Changes to a minibinder against a GrpB-like predicted nucleotidyltransferase

The starting design was a helical minibinder of 64 residues: MTIAEARERMLQIDVDGDNWRVYLGLRAAIEIIRRRGESDDISDLSDDELRDLGLDPEEFGASR

Its target was a GrpB-like predicted nucleotidyltransferase of the UPF0157 family: MPVRIVPHDPRWTEAFASEACALRRALGPTASGIHHIGSTAIPGIRAKPIIDILIETPALDELASRTSGMRALGYEAMGAFGIPGRLYYRKETPDGVRTHHVHAFAQGSEHARRHLAFRDYLIAHPEIARTYSDLKVALTQGGTTNADAYIDGKDPFIQRTEREALAWWLASRR

Structure prediction before any mutation:
Amino acid sequence: MPVRIVPHDPRWTEAFASEACALRRALGPTASGIHHIGSTAIPGIRAKPIIDILIETPALDELASRTSGMRALGYEAMGAFGIPGRLYYRKETPDGVRTHHVHAFAQGSEHARRHLAFRDYLIAHPEIARTYSDLKVALTQGGTTNADAYIDGKDPFIQRTEREALAWWLASRR
Amino acid sequence: MTIAEARERMLQIDVDGDNWRVYLGLRAAIEIIRRRGESDDISDLSDDELRDLGLDPEEFGASR
């Protein structure tokens, strides 16, 4: 499983905005929030060039009933794909290149909060974001294909940083 | 899901976003089932064991 990261591309913001517009039209009120998340949402860090999108919904069952609209946008519906309380969708080019991931969770849920907190924390703390980016570079060593090593190397940083981010985020919200 | 099916799922996982959690959970589940030596099926883990690994019991637990 190859792991490929690239420098931040400012066009990712536009790619998200375009896709978010399409998703809102397809999902309507069941998409109460549509957010750019993941490493492509954080300026100045290296990332896999895949747009991760968080959708908050007041009703996961209602969002799930809109699968035909998601398919019309080119998404494959994956169900929870292993994570409790998630609806997961993925999209590829005709040549099989992954371009977008959609993660839908109940609005205000723990999963929605940790994604938003992680993003906001790294945006607000560029040195921590740089550390994450440098870690990813070190772990890939110019294109390593060892997923185990990459994941094991990232896991402690992600665990600690998510905890810090959530505490920071909650303190800022009263 | 069998161990073989879990490994196939792991090959399909993109390791960013939340999906690396599923990768780690499945890897750990396979190890537990193999250590027990009683079956080749992830659904032999209890709902609590699956949750401890970050895995959805409705997807990976025993069918109802």
């Amino acid at each position: 499983m190859p792991v490929r990261i690239v420098p931040h591309d400012p066009r990712w913001t536009e790619a998200f905005a375009s896709e978010a517009c399409a998703l809102r039209r397809a999902l309507g009120p069941t998409a109460s929030g549509i957010h750019h998340i993941g490493s492509t949402a954080i300026p100045g860090i290296r990332a896999k060039p895949i747009i991760d999108i968080l959708i908050e919904t007041p009703a996961l069952d209602e969002l799930a009933s809109r699968t035909s609209g998601m398919r019309a946008l080119g998404y494959e519906a994956m169900g929870a794909f292993g994570i409790p309380g998630r609806l997961y969708y993925r999209k590829e080019t005709p040549d099989g290149v992954r371009t977008h991931h959609v993660h839908a969770f109940a609005q205000g849920s723990e999963h929605a909060r940790r994604h938003l907190a992680f993003r906001d924390y790294l945006i607000a703390h560029p040195e921590i974001a740089r550390t994450y980016s440098d870690l990813k570079v070190a772990l890939t060593q110019g294109g390593t294909t060892n997923a185990d090593a990459y994941i094991d190397g990232k896991d402690p940083f992600i665990q600690r940083t998510e905890r810090e981010a959530l505490a920071w985020w909650l303190a800022s919200r009263r | 899901m069998t161990i073989a099916e879990a490994r196939e799922r792991m090959l399909q996982i993109d390791v960013d976003g939340d999906n690396w959690r599923v990768y780690l959970g499945l890897r750990a589940a396979i190890e537990i089932i193999r250590r027990r030596g009683e079956s080749d099926d992830i659904s032999d883990l209890s709902d609590d064991e699956l949750r401890d690994l970050g895995l959805d019991p409705e997807e990976f637990g025993a069918s109802r």

The binder sat on the target mainly through its second helix and the loop leading into it. Binder W20, Y23 and L24 gathered around target I151, while binder R9, I13, N19, V22 and a loop near the C-terminus lay along the target loop from F81 to P84. Salt bridges joined binder D18 to target R114, binder R21 to target E162, and binder R27 to target D148 and D152. All structures and binding effects here were model predictions, and experiments might show otherwise.

Round 1. Given R9Y, predicted binding to the target rose. In the binder's first helix, arginine had rested against target F81. Tyrosine kept that contact and added a hydrogen bond to the backbone of target G82. A ring tipped with a hydroxyl probably suited a loop offering both an aromatic side chain and accessible backbone. The change was kept.

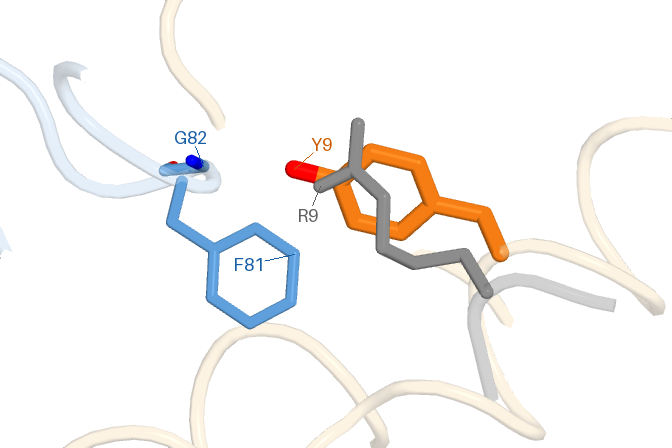
R9Y beside target F81 and G82, with the old side chain gray, the new one orange and target residues blue. The close-ups each come from a single predicted structure, whose polar contacts are dashed; the text counts only contacts that most of the models share.

Round 2. Applied to the best design so far, D14H/G17D/W20Y was predicted to favor binding strongly. In the binder loop, D14, modeled in this comparison against target R98 and H101, gave way to a histidine touching target M1, and the new D17 reached target H101. In the second helix, Y20 retained tryptophan's contacts with target I151, D155 and I158, added K154, and hydrogen-bonded to D155. The gain could not be assigned to any one change, and all three were carried forward.

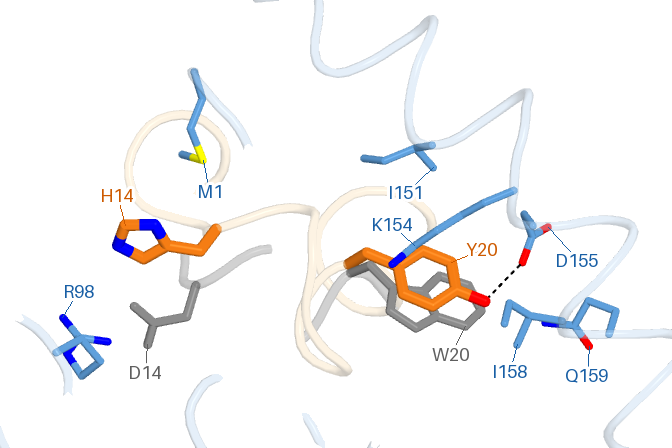
W20Y and D14H with target M1, R98, I151, K154, D155 and I158.

Round 3. The L11Y variant's computed affinity for the target was about maintained. Leucine and tyrosine at this first-helix position each only grazed target M1, so the larger ring apparently had little to engage. Leucine stayed.

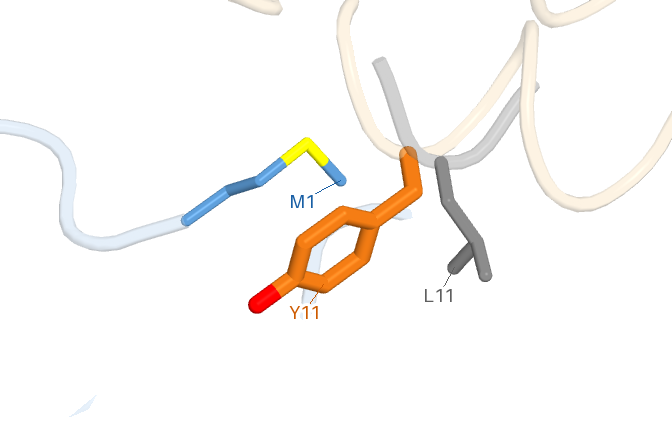
L11Y near target M1.

Round 4. Predicted affinity after V22I stood far below that of the best design so far. Both side chains reached from the second helix to target G82 and I83, but with isoleucine, binder D56 no longer nestled against G82. The extra carbon may have crowded a closely fitted spot and displaced the neighboring binder loop. Valine was retained.

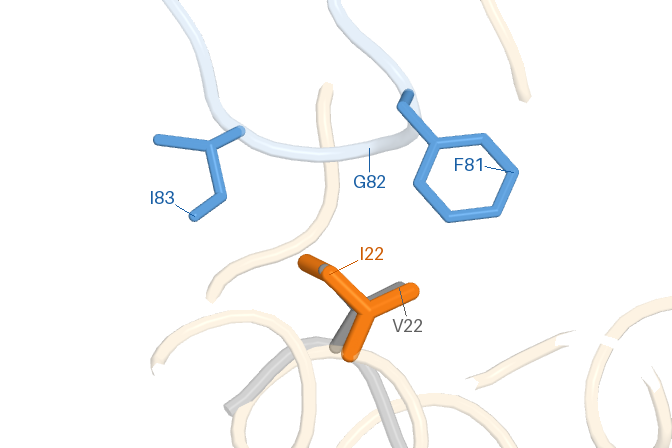
V22I with target F81, G82 and I83.

Round 5. For the D17Q/Y20F/D56Q variant, the expected strength of binding shrank sharply. Binder residue 17 left target H101 for F118 and a hydrogen bond to E162. Without its hydroxyl, binder residue 20 lost the hydrogen bond to target D155, along with contact to K154 and I158. Binder Q56 still touched target P84 but lacked the backbone hydrogen bond to G82. Any of these could have contributed, and the set was dropped.

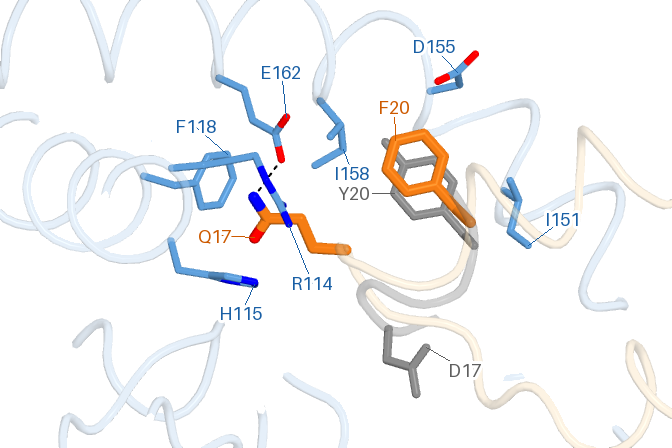
Y20F and D17Q with target F118, I151, D155, I158 and E162.

Round 6. The modeled complex suggested that D56Q alone loosened binding relative to the best design so far. This time the residue, in the binder's C-terminal loop, kept its backbone hydrogen bond to target G82 and its contact with P84, and also reached A80. The contacts did not explain the decline. It was smaller than in round 5, suggesting that the other changes there had added a cost. Aspartate stayed.

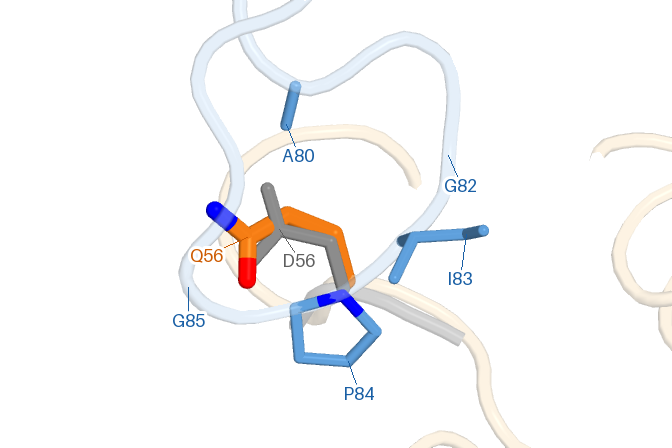
D56Q with target A80, G82 and P84.

Round 7. With D18S, modeled binding dropped. At the start of the second helix, aspartate had formed a salt bridge with target R114 and leaned on H115. Serine, shorter and neutral, only brushed these and target R86 and H103. Negative charge seemed to suit this basic patch despite the nearby target E162, and the change was set aside.

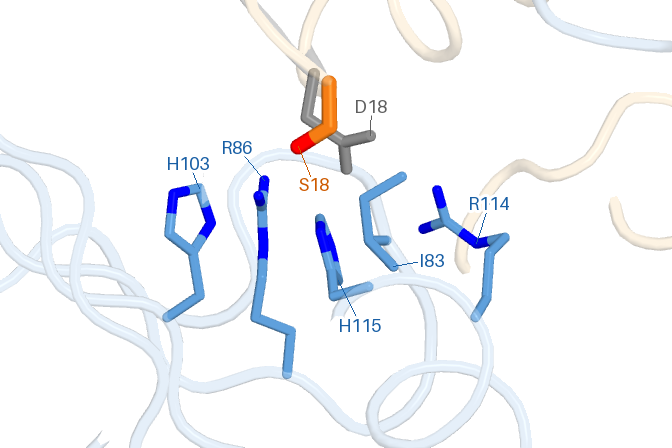
D18S with target R86, H103, R114 and H115.

Round 8. Made on the best design so far, Y9F/I13F/E59Y was predicted to disfavor binding heavily. All three new rings touched target F81, and binder Y59 also met target A80 and G82. However, the hydrogen bonds from binder Y9 and E59 to the G82 backbone disappeared, and binder N19 lost contact with F81. Added aromatic surface apparently did not replace those interactions, though the individual effects were not separated. None of the changes was kept.

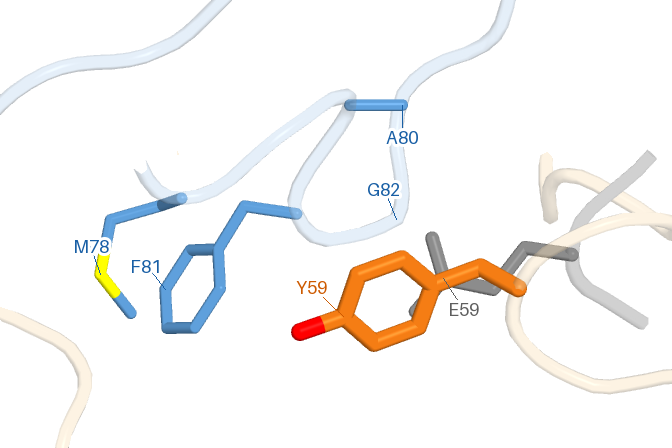
E59Y with target M78, A80, F81 and G82.

Round 9. The R21Y variant's predicted affinity decreased greatly. From the second helix, arginine had lain alongside target R114, despite their like charges, and formed a salt bridge with target E162. Tyrosine offered only a hydrogen bond to E162, probably a poor substitute for the charge pair and the long side chain's contact. Arginine remained.

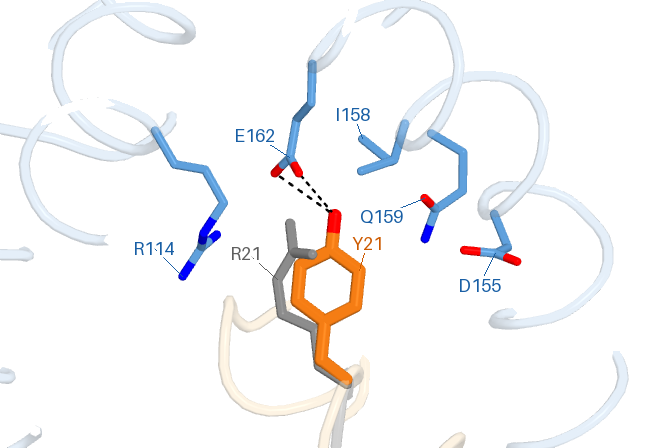
R21Y with target R114, I158 and E162.

Round 10. After V15P, computed affinity stood above that of the best design so far. In the loop before the second helix, proline preserved valine's contacts with target A147, Y150 and I151 and its backbone hydrogen bond to K154, and additionally reached target V3. Proline restricts backbone motion, so it may also have steadied the loop in its bound shape. The change was carried forward.

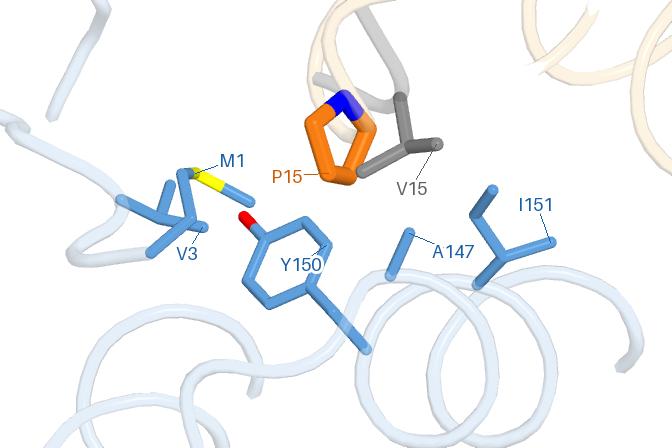
V15P with target V3, A147, Y150 and I151.

Round 11. For the P15F variant, the modeled strength of binding shrank markedly. Phenylalanine touched target A147 and Y150 but lost V3, I151 and the backbone hydrogen bond to K154. Next door, binder D16 lost its salt bridge with target K136 and its contact with Y150. The ring was probably too large for the site and shifted the loop. Proline stayed.

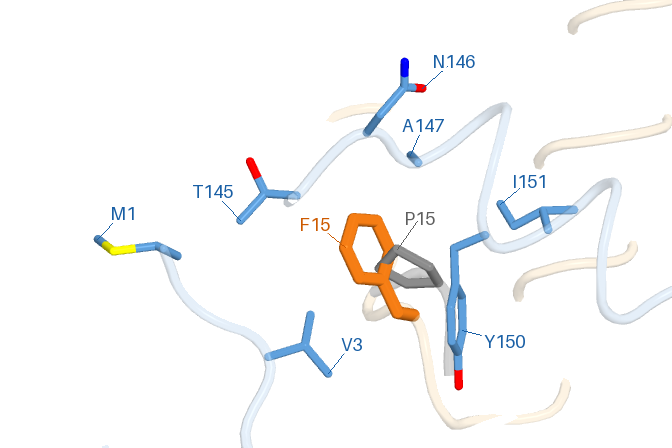
P15F with target V3, A147, Y150 and I151.

Round 12. The modeled complex indicated that E59A loosened binding. Glutamate, in the C-terminal loop, had touched target F81 and hydrogen-bonded to the G82 backbone, whereas alanine made no lasting contact. Binder Y9 also lost its hydrogen bond to G82, suggesting that the two binder residues supported each other there. The change was not adopted.

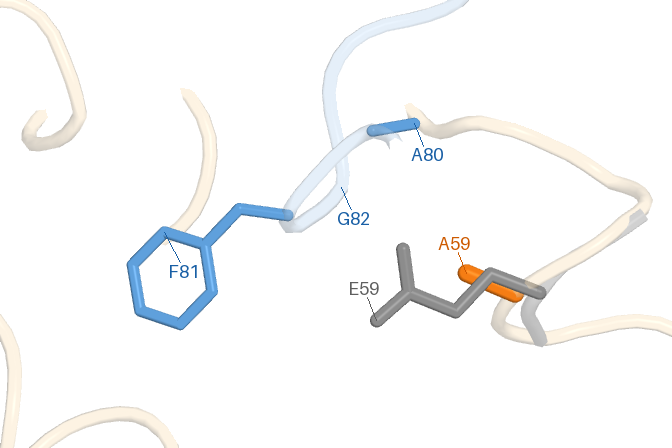
E59A with target A80, F81 and G82.

Round 13. Given D48E, predicted binding stayed about level. Neither acid at this third-helix position made sustained contact with the target, and the charge was conserved. A new contact between binder D56 and target A80 brought no evident benefit, so the design was left as it was.

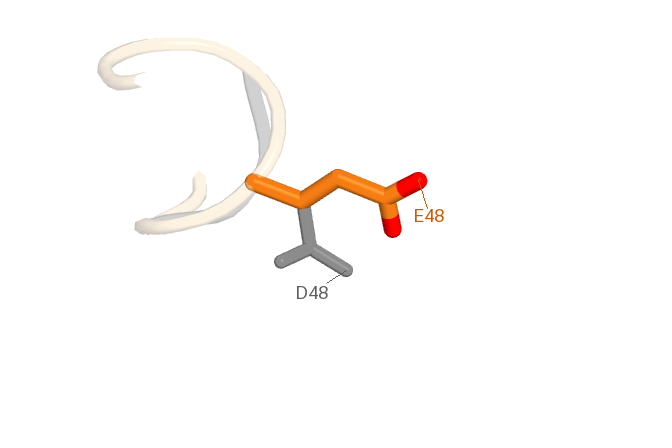
D48E, with no target residue close enough to be drawn.

Round 14. Applied to the best design so far, V22A was computed to disfavor binding. Alanine still met target G82 but no longer reached I83, and binder D56 again lost its close fit against G82. A new contact from binder H14 to target V3 did not compensate. Together with round 4, this suggested a site sized for valine, with extra bulk tolerated less well than missing bulk. Valine was kept.

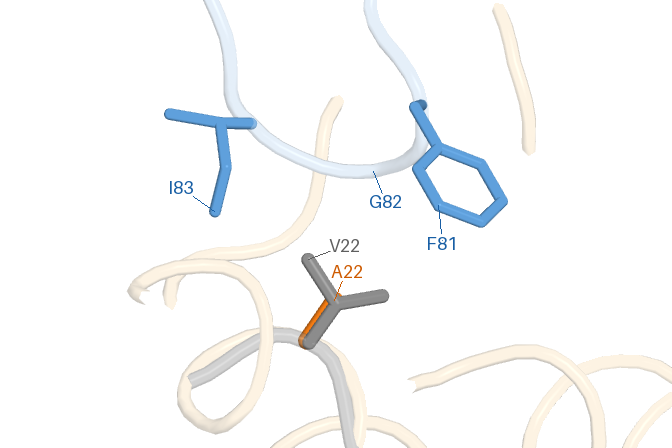
V22A with target F81, G82 and I83.

Round 15. The H14V variant's expected affinity decreased. In the best design so far, this loop histidine lay against target K48, and valine did the same, so the contacts gave no explanation. Histidine was retained.

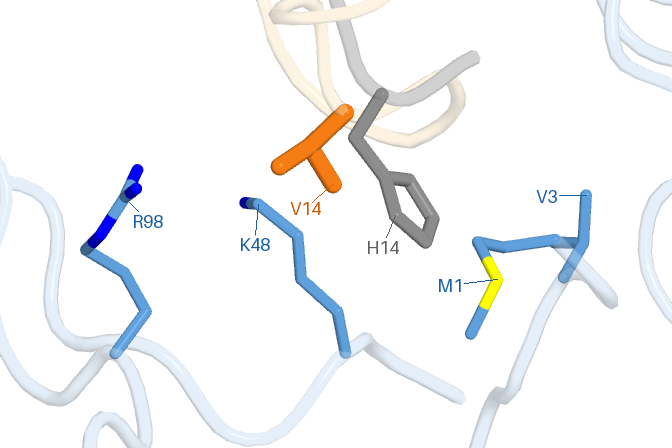
H14V with target M1, V3, K48 and R98.

Round 16. Modeled affinity after E59L stood below that of the best design so far. Leucine touched target G82, but it lost F81, and its side chain could not hydrogen-bond to the backbone. As with alanine and tyrosine here, the missing bond to G82 was a plausible cost. Glutamate stayed.

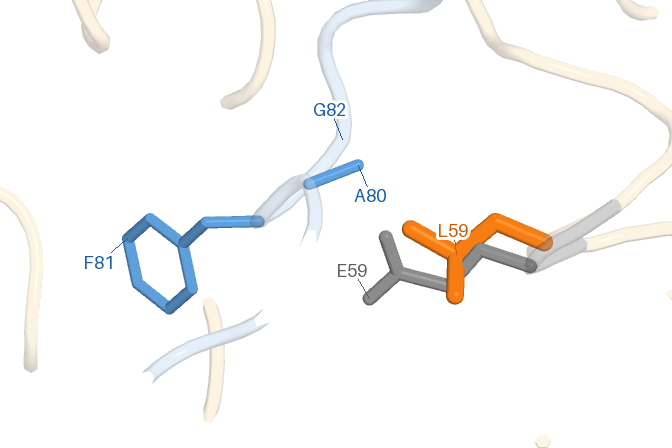
E59L with target A80, F81 and G82.

Round 17. For H14D/P15V/Y20W, which restored three starting residues, the predicted strength of binding shrank. Binder D14 gained a salt bridge with target K48, but binder V15 did not reach target V3, and binder W20 lacked tyrosine's contact with target K154 and hydrogen bond to D155. The result agreed with round 10's preference for proline, while the shares of the other two changes remained unknown. The set was not kept.

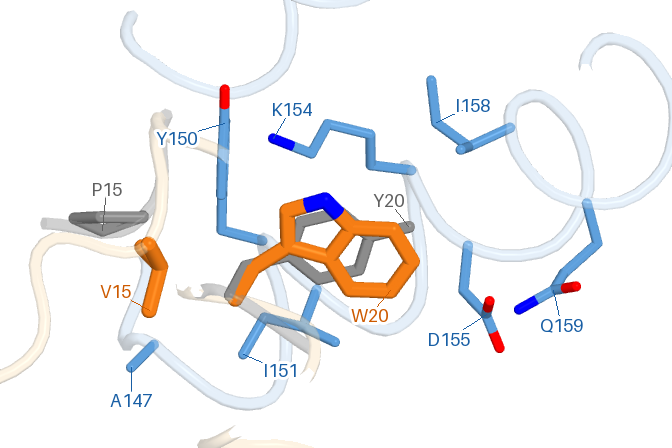
P15V and Y20W with target A147, Y150, I151, K154, D155 and I158.

Round 18. The modeled complex suggested that R21E loosened binding greatly. Glutamate gave up the salt bridge with target E162, formed one with target R114 and touched I83. Meanwhile binder D18 lost its own bridge to R114 and its contact with target H115, and ended up near the like-charged target D52. The new acid appeared to compete with D18 for the same partner. Arginine was retained.

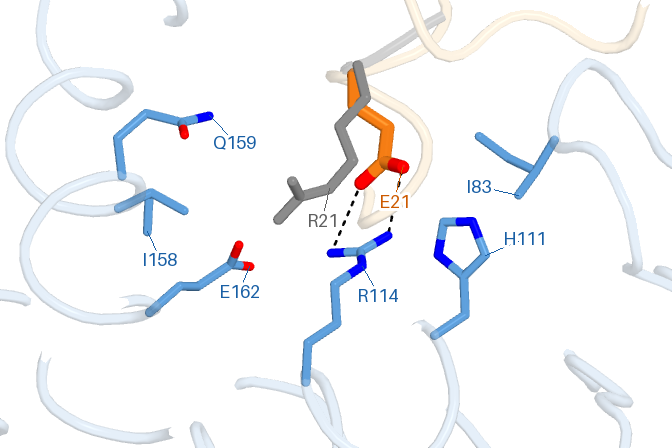
R21E with target I83, R114 and E162.

The best design overall came from round 10 and carried R9Y/D14H/V15P/G17D/W20Y. It was predicted to bind far better than the start, and its interface was modeled with confidence.

Its sequence was: MTIAEAREYMLQIHPDDDNYRVYLGLRAAIEIIRRRGESDDISDLSDDELRDLGLDPEEFGASR

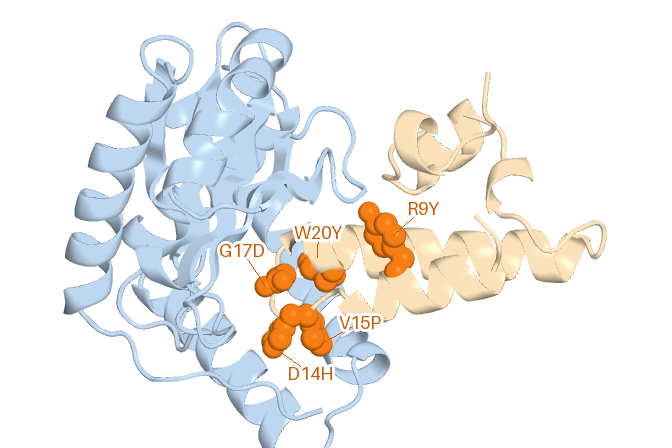
The final complex, with the target pale blue, the binder pale orange and side chains that differ from the start as orange spheres.

Against the target surface around I151, the predictions favored a compact residue at binder position 15, with proline ahead of valine and phenylalanine poorly tolerated. Binder Y20 combined nonpolar contact with a hydrogen bond to target D155, although that position was never changed alone. Binder Y23, L24 and R27 completed this face and went untested. In the adjoining binder loop, histidine was preferred to valine at 14, and the final D16 and D17 paired with target lysines, D16 with K136 and K154 and D17 with K48.

At target F81 to P84, the predictions favored side chains that both touched F81 and hydrogen-bonded to the G82 backbone, as binder Y9 and E59 did, together with valine at 22 and aspartate at 56. Between the two surfaces they favored matched charges: an acid at binder 18 for target R114, and arginine at binder 21 for target E162. The changes tried at binder 11 and 48 mattered little. The things to avoid, by these predictions, were extra bulk at 15 or 22, a smaller residue at 22, removing the charge at 18 or 21, reversing it at 21, and trading hydrogen bonds to the target backbone for nonpolar contact.